The target was a tail fiber assembly protein from Enterobacterales.

Target sequence: METYSYSAATNAFYADSMRESYTHWPSDALEVSEDIFATYSGASPEGKVRVASKKGLPAWIDIPAPSPEEYRKQAEMKLSELITQANQEIQPLQYALELNMANDEEIQLYNAWRRYSVLLRRADISTAPNVEWPISPA

Starting minibinder sequence: MIEEIIKELENGEVEFEVESKRYGRKFKVKVKKTDRYYTIEVEDLEQGIPLPSLLNRKASEKELERMLEAKILEAELEVEFRLKQ

The two are predicted to dock like this:
Amino acid sequence: METYSYSAATNAFYADSMRESYTHWPSDALEVSEDIFATYSGASPEGKVRVASKKGLPAWIDIPAPSPEEYRKQAEMKLSELITQANQEIQPLQYALELNMANDEEIQLYNAWRRYSVLLRRADISTAPNVEWPISPA
Amino acid sequence: MIEEIIKELENGEVEFEVESKRYGRKFKVKVKKTDRYYTIEVEDLEQGIPLPSLLNRKASEKELERMLEAKILEAELEVEFRLKQ
């Protein structure tokens, strides 16, 4: 019969039969019921994350709301991704223009992506999570 | 990415680095294929803190991907909780 242990210190489950396979077996690991293992060992319910309770057992909590610093960092990451996407769209269009091979649609799209890129760099990310992002041409 | 991880798991285990989405924290992830389970170990590269593992081997490729994402979220929140202590 397979048995499982939980460590509050690591917030992790361990299969007792695999004790030799783990890099480090926590000294606070204690055997838990199959019901506790089945409930908490897999993917969390939507919007929940597992944490160790003060009693040394697993518990679900709501995923904490981001702090202001976390919101700012998320906005910075989004800005970087959007700028990268814009540059990727601009580059082939720029080649077409430089070679005098761009059609009217490509010229319009080139100008739209460049305008979008300028607006992105001017976005006020200090208003995260309520940043007013410019609308992408695509 | 998940496809590459699955391919390398045919050799029994795979190790890779990820950057977490929420806090931008770098983790080393080791996934092992055992007789009954995939195990997932996550280590915070800045502090070297070992973090939780276990996964059901019966998981589909899509379920494994979802479990990896959940484990990374759990790990970054745990590190942030410990740093606040």

Every structure and outcome here came from computational prediction, not from measurement.

The first trial made four substitutions in the binder: G24→A, L54→H, E74→K and R82→E. G24 had no lasting contact, L54 grazed target F13, E74 formed a salt bridge with target R50, and R82 hydrogen-bonded to the backbone of target A9. Owing to these changes, the predicted complex weakened. The variant could not be placed reliably, but a lysine facing target R50 may have turned attraction into repulsion.

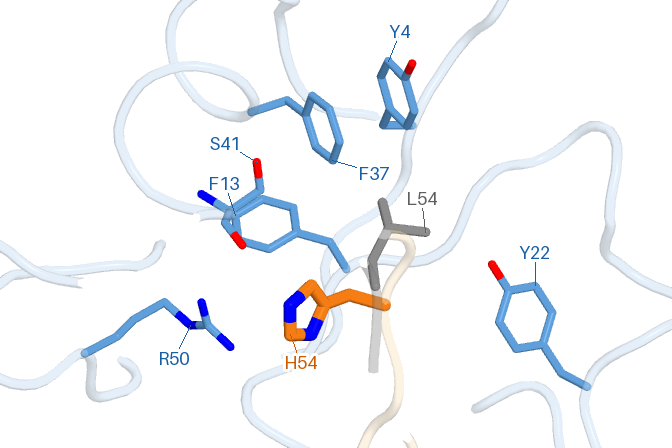
L54→H laid onto the earlier pose, with the old side chain gray, the new one orange and target residues, including Y4, F13 and F37, blue. Throughout, dashed lines are the polar contacts of just the one model drawn; a bond that most other predictions lack is treated as absent in the text.

The second trial combined Y37→E, E74→S and L77→F. Binder Y37 touched target Y4 and M18, while E74 and L77, on the binder's second helix, both leaned on target V49. In our computational screen, the trio was predicted to weaken binding. No dependable pose emerged, though losing both an aromatic contact and the salt bridge was a plausible cause.

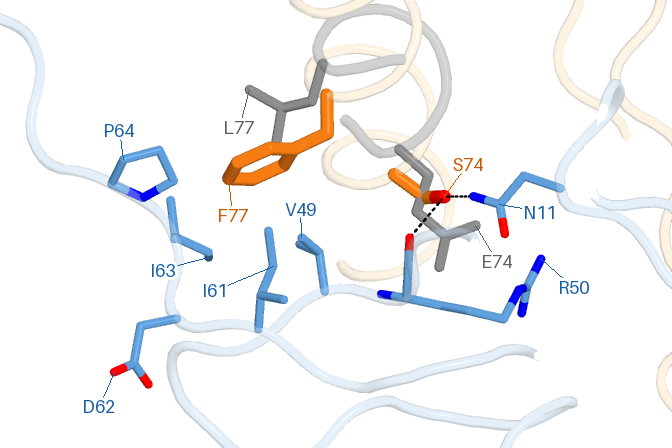
L77→F and E74→S near target V49, R50 and P64.

Next came R36→S, E41→A, K71→R and E74→A. In the binder, R36 brushed target E2, E41 had no steady partner, and K71 and E74 both lay near target R50. We flagged this set as probably looser than the parent sequence, the best design so far. Its pose was uncertain, but alanine could not have kept E74's salt bridge.

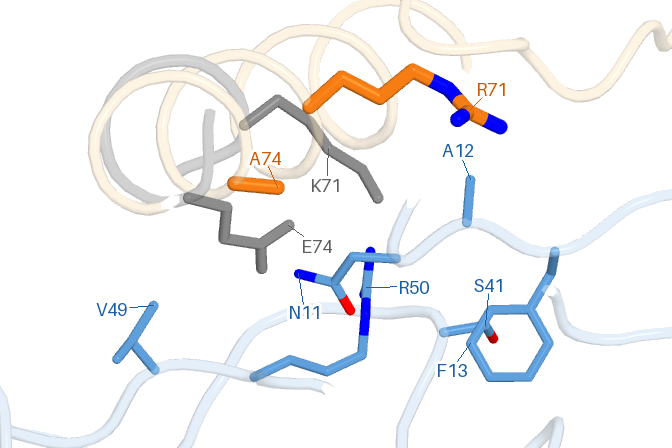
E74→A and K71→R with target N11, V49 and R50.

The fourth trial altered the binder's strands with Y37→V, E41→H and P52→L. Y37 hydrogen-bonded to target Y4, E41 was unengaged, and P52 skimmed target T10. With these substitutions, the modelled complex weakened. There was no trustworthy structure to inspect, although valine lacks the reach and hydroxyl that tyrosine had used.

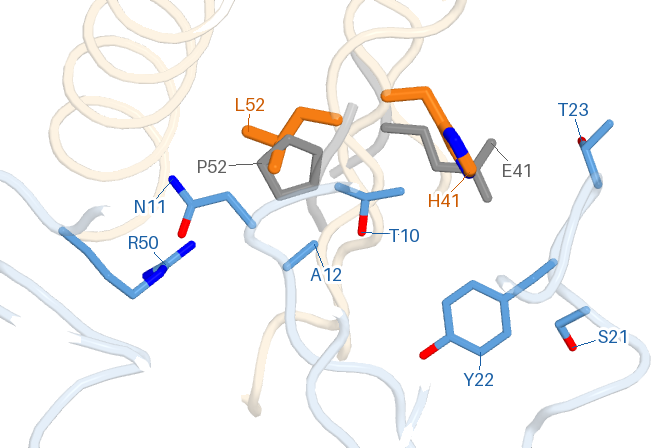
P52→L and E41→H with target T10, Y22 and T23.

The fifth trial introduced K7→R in the binder's first helix, Q47→T in a loop and P50→Y in the fourth strand. None of the old residues touched the target consistently. The screen predicted much stronger binding, and this variant became the parent sequence.

The new residues made no steady contacts either, so the gain had no direct explanation. Elsewhere, binder R36 and Y37 settled against target E2, Y37 also reached target A15, and binder E80 no longer sat near the like charge of target E70. The substitutions may have acted indirectly, by adjusting how the binder sat.

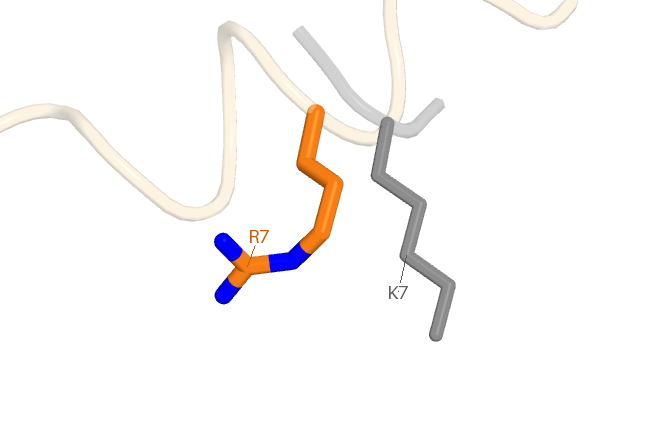
K7→R, with the old binder laid onto the new pose and no target residue near enough to draw.

The sixth trial tested K21→A, G24→W, M67→Y and E80→D. Of these binder residues, only M67 had steady partners, target G42 and A43. This combination was flagged as probably far looser than the parent sequence. Its placement was unresolved. Tyrosine may have fitted poorly where flexible methionine had lain, or tryptophan may have strained the fold at a former glycine.

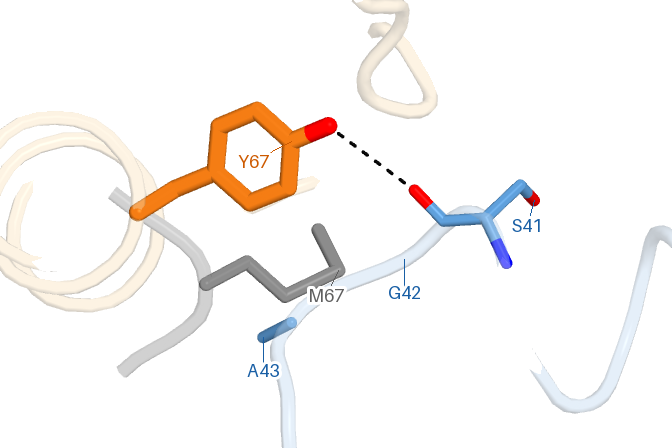
M67→Y beside target S41, G42 and A43.

Then came R22→I, R36→L, E74→D and L77→W. Binder R22 bonded to the backbone of target P64 and A65 and paired with target E70. Binder R36 touched target E2, E74 paired with target R50, and L77 rested on target V49 and P64. Owing to these four changes, the computed complex weakened greatly. No reliable pose remained, perhaps because isoleucine could not make arginine's polar bonds and the shorter aspartate reached less well.

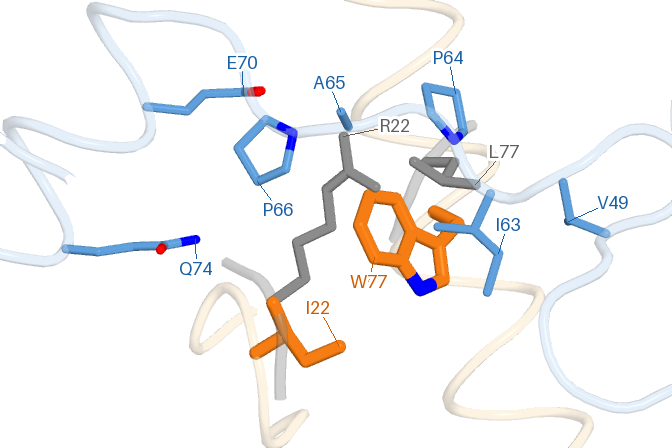
R22→I and L77→W with target V49, P64, P66 and E70.

The eighth trial made I6→V, R36→K, T47→Q and N56→D. Binder I6 and T47 had no regular contacts, R36 lay against target E2, and N56 hydrogen-bonded to target S41 and the backbone of target A38. In our screen, the set was predicted to weaken binding sharply. D56 kept none of those bonds, and K36 only grazed its partner. Aspartate cannot donate a side-chain hydrogen bond as asparagine can, which may have contributed.

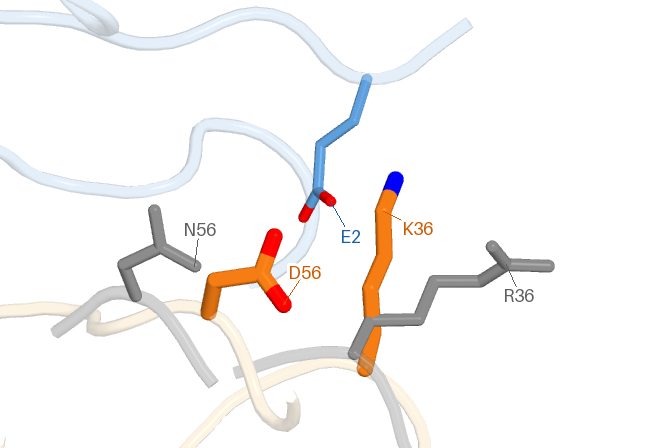
N56→D and R36→K with target E2, the old binder laid onto the new pose.

The ninth trial combined L51→M, K71→R and E78→V. Binder L51 and E78 lacked steady contacts, and K71 sat near the positive target R50. We flagged the variant as probably much looser than the parent sequence. M51 met target T10, V78 brushed target A9 and N11, and R71 stayed beside target R50. The pose shifted and the binder lost its packing against target E2, which may have outweighed the new contacts.

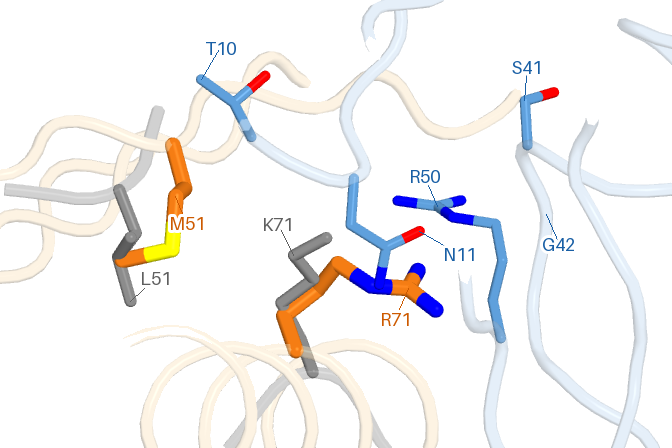
K71→R and L51→M near target T10, N11 and R50.

The tenth trial brought R22→V, Y23→F, L54→K and K84→R. Binder R22 and Y23 both bonded to target E70, which K84 only skimmed, and L54 now nestled among target Y4, F13, Y14, A15 and F37. With these changes, the predicted complex became far weaker. It had no convincing pose. Putting a charge into that aromatic patch was probably costly, as was removing the groups that held target E70.

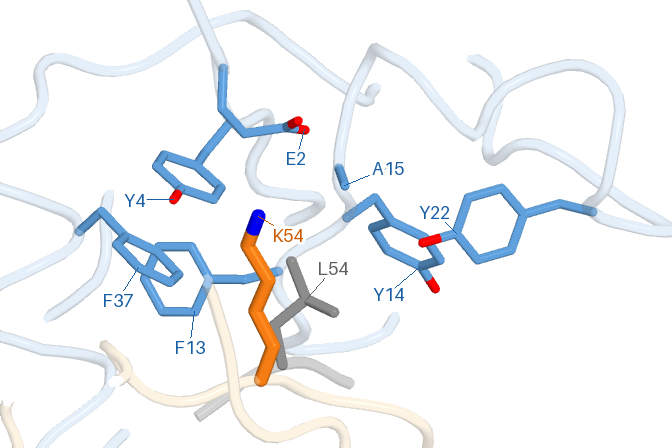
L54→K laid onto the earlier pose, among target Y4, F13, Y14 and F37.

Next were E19→V, N56→D and K58→N. Among these binder residues only N56 engaged the target, at A38 and S41. The screen predicted a large loss of binding. The pose moved, and none of the new residues found a steady partner. This echoed the eighth trial and cast suspicion on D56, though neither trial isolated it.

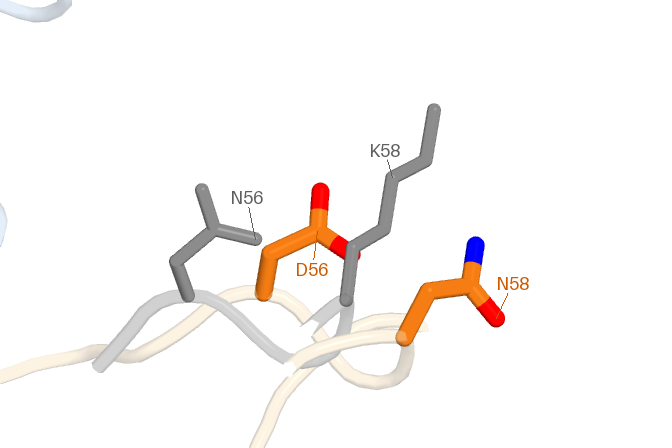
N56→D and K58→N, with the old binder laid onto the new pose and no target residue within drawing range.

The twelfth trial joined N56→D with R66→K, M67→A and K71→W. Binder N56 held target A38 and S41, R66 touched target A43 and S44, M67 covered target G42 and A43, and K71 neighboured target R50. This group was flagged as probably far looser than the parent sequence. Its structure was uncertain, but disturbing several grips on one short stretch of the target was a likely cause.

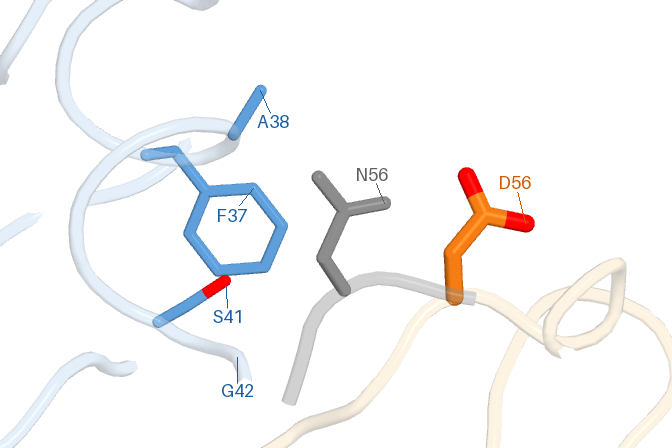
N56→D beside target F37, A38, S41 and G42.

The thirteenth trial paired T34→V and T39→L, on the binder's second and third strands, with K71→R and E78→V. Apart from K71, near target R50, the old residues had no steady partners. Owing to these substitutions, the predicted complex strengthened, and all four entered the parent sequence.

In a shifted pose, V34 and L39 both lay against target M18 and S21, with L39 also reaching target Y22. R71 hydrogen-bonded to the backbone of target T10 and N11, which V78 lightly touched. Since R71 and V78 had also appeared in the unfavorable ninth trial, the new hydrophobic cover for the target's methionine and tyrosine seemed the likelier source of the gain.

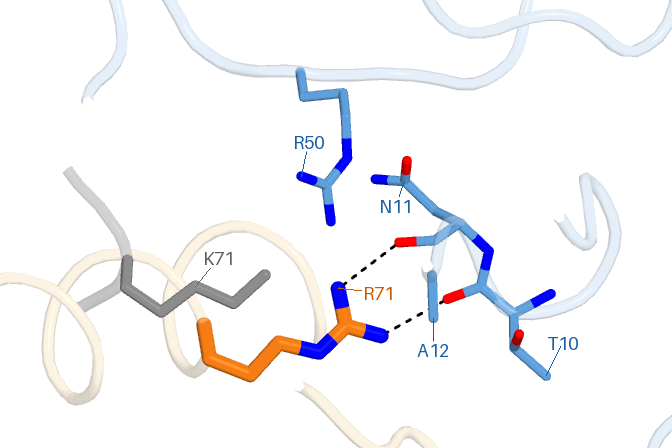
K71→R with target T10, N11, A12 and R50.

The fourteenth trial tested K32→R, D35→S and E43→V. Binder K32 hydrogen-bonded to the backbone of target S21, while the other two made no lasting contact. In our screen, the trio was predicted to strengthen binding, and it was carried forward. R32 kept the same bond, and S35 and V43 stayed unengaged. Binder Y37 regained target E2 as a few other contacts lapsed, so the contacts did not clearly explain the improvement.

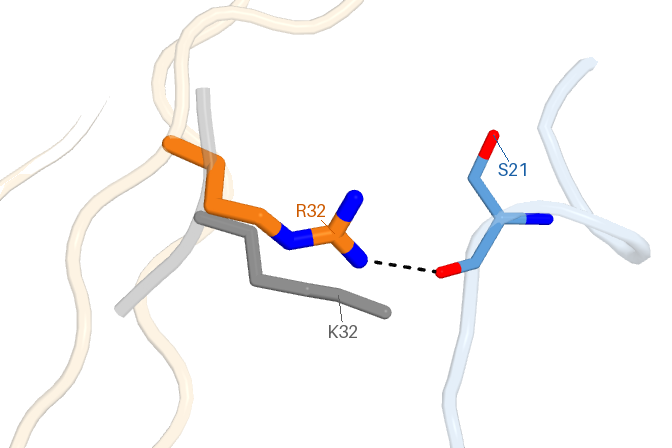
K32→R beside target S21.

Then came R32→K, T47→Q, Y50→G and R71→K. Binder R32 bonded to target S21, R71 bonded to target T10 and N11, and T47 had no partner. Y50 by now rested on target T23 and H24, hydrogen-bonding to the former's backbone. We flagged the set as probably much looser than the parent sequence. It could not be positioned with confidence. Glycine removed the tyrosine's packing surface and may also have loosened the strand.

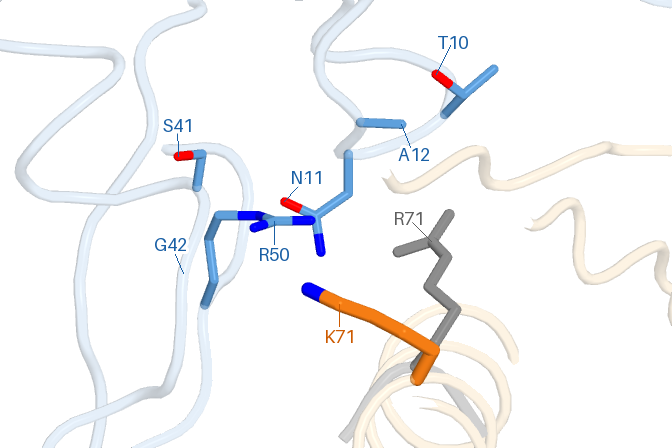
R71→K near target T10, N11 and R50.

The sixteenth trial made E41→N, Y50→L and P52→I. Binder E41 hydrogen-bonded to target T23, Y50 lay on target T23 and H24, and P52 sat against target Y14 and Y22. With these substitutions, the modelled complex weakened greatly. The binder took a different pose, in which N41 had no steady contact, L50 grazed target A43 and I52 grazed target R50. Together, the old residues had probably helped fix its orientation.

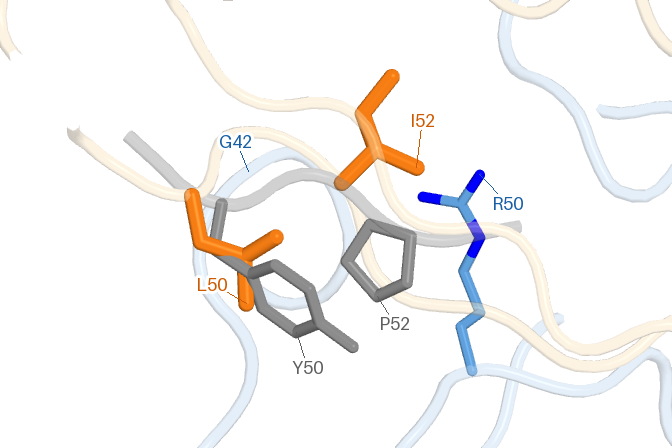
Y50→L and P52→I with target G42 and R50, the old binder laid onto the new pose.

The seventeenth trial combined R7→K, V34→D, N56→P and A75→F. Binder V34 touched target M18, while the others, now including N56, had no steady contacts. The screen predicted much weaker binding. D34 still met target M18, and binder R71 moved its hydrogen bonds from target T10 and N11 to target S41 and G42. A charge against methionine or a proline within a strand could each have been responsible.

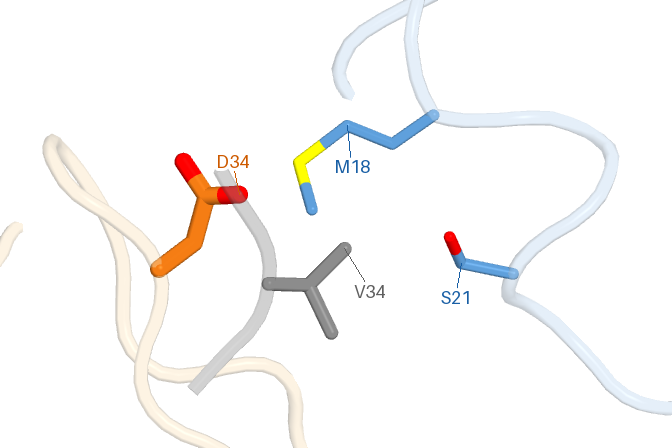
V34→D beside target M18 and S21.

The best design overall came from the fourteenth trial. It carried K7→R, K32→R, T34→V, D35→S, T39→L, E43→V, Q47→T, P50→Y, K71→R and E78→V, and was predicted to bind far better than the start, through a confidently modelled interface.

Final sequence: MIEEIIRELENGEVEFEVESKRYGRKFKVKVRKVSRYYLIEVVDLETGIYLPSLLNRKASEKELERMLEARILEAELVVEFRLKQ

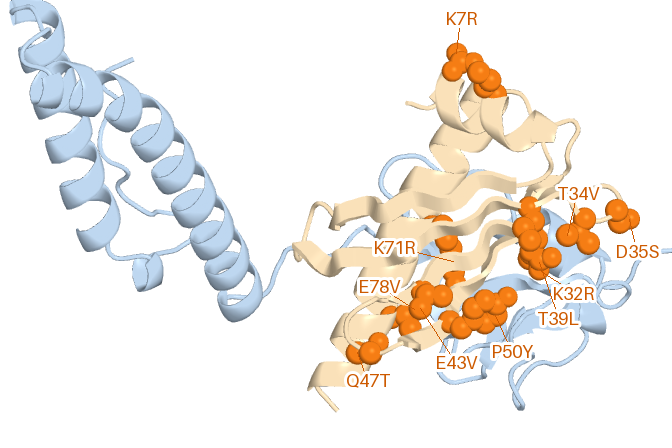
The whole final complex, with the target pale blue, the binder pale orange and side chains that differ from the start as orange spheres.

Because substitutions always came in groups, the lessons for single positions remained inferences. The predictions favored hydrophobic and aromatic side chains along the binder's strands: V34 and L39 over target M18, Y37 against target Y4, Y50 on target T23 and H24, and P52 and L54 on the patch formed by target F13, Y14 and Y22. On the binder's second helix, L73 and L77 covered target V49.

Around that packing, the favored design kept specific polar partners. Binder E74 paired with target R50, Y23 and K84 engaged target E70, and E41 bonded to target T23. Binder arginines at 22, 32, 71 and 82 donated hydrogen bonds to the target's backbone.

The predictions disfavored variants that put a charge at binder position 34 or 54, placed aspartate or proline at 56, or replaced R22, Y37, Y50, M67 or E74. They favored keeping those residues while extending nonpolar contact over target M18 and Y22.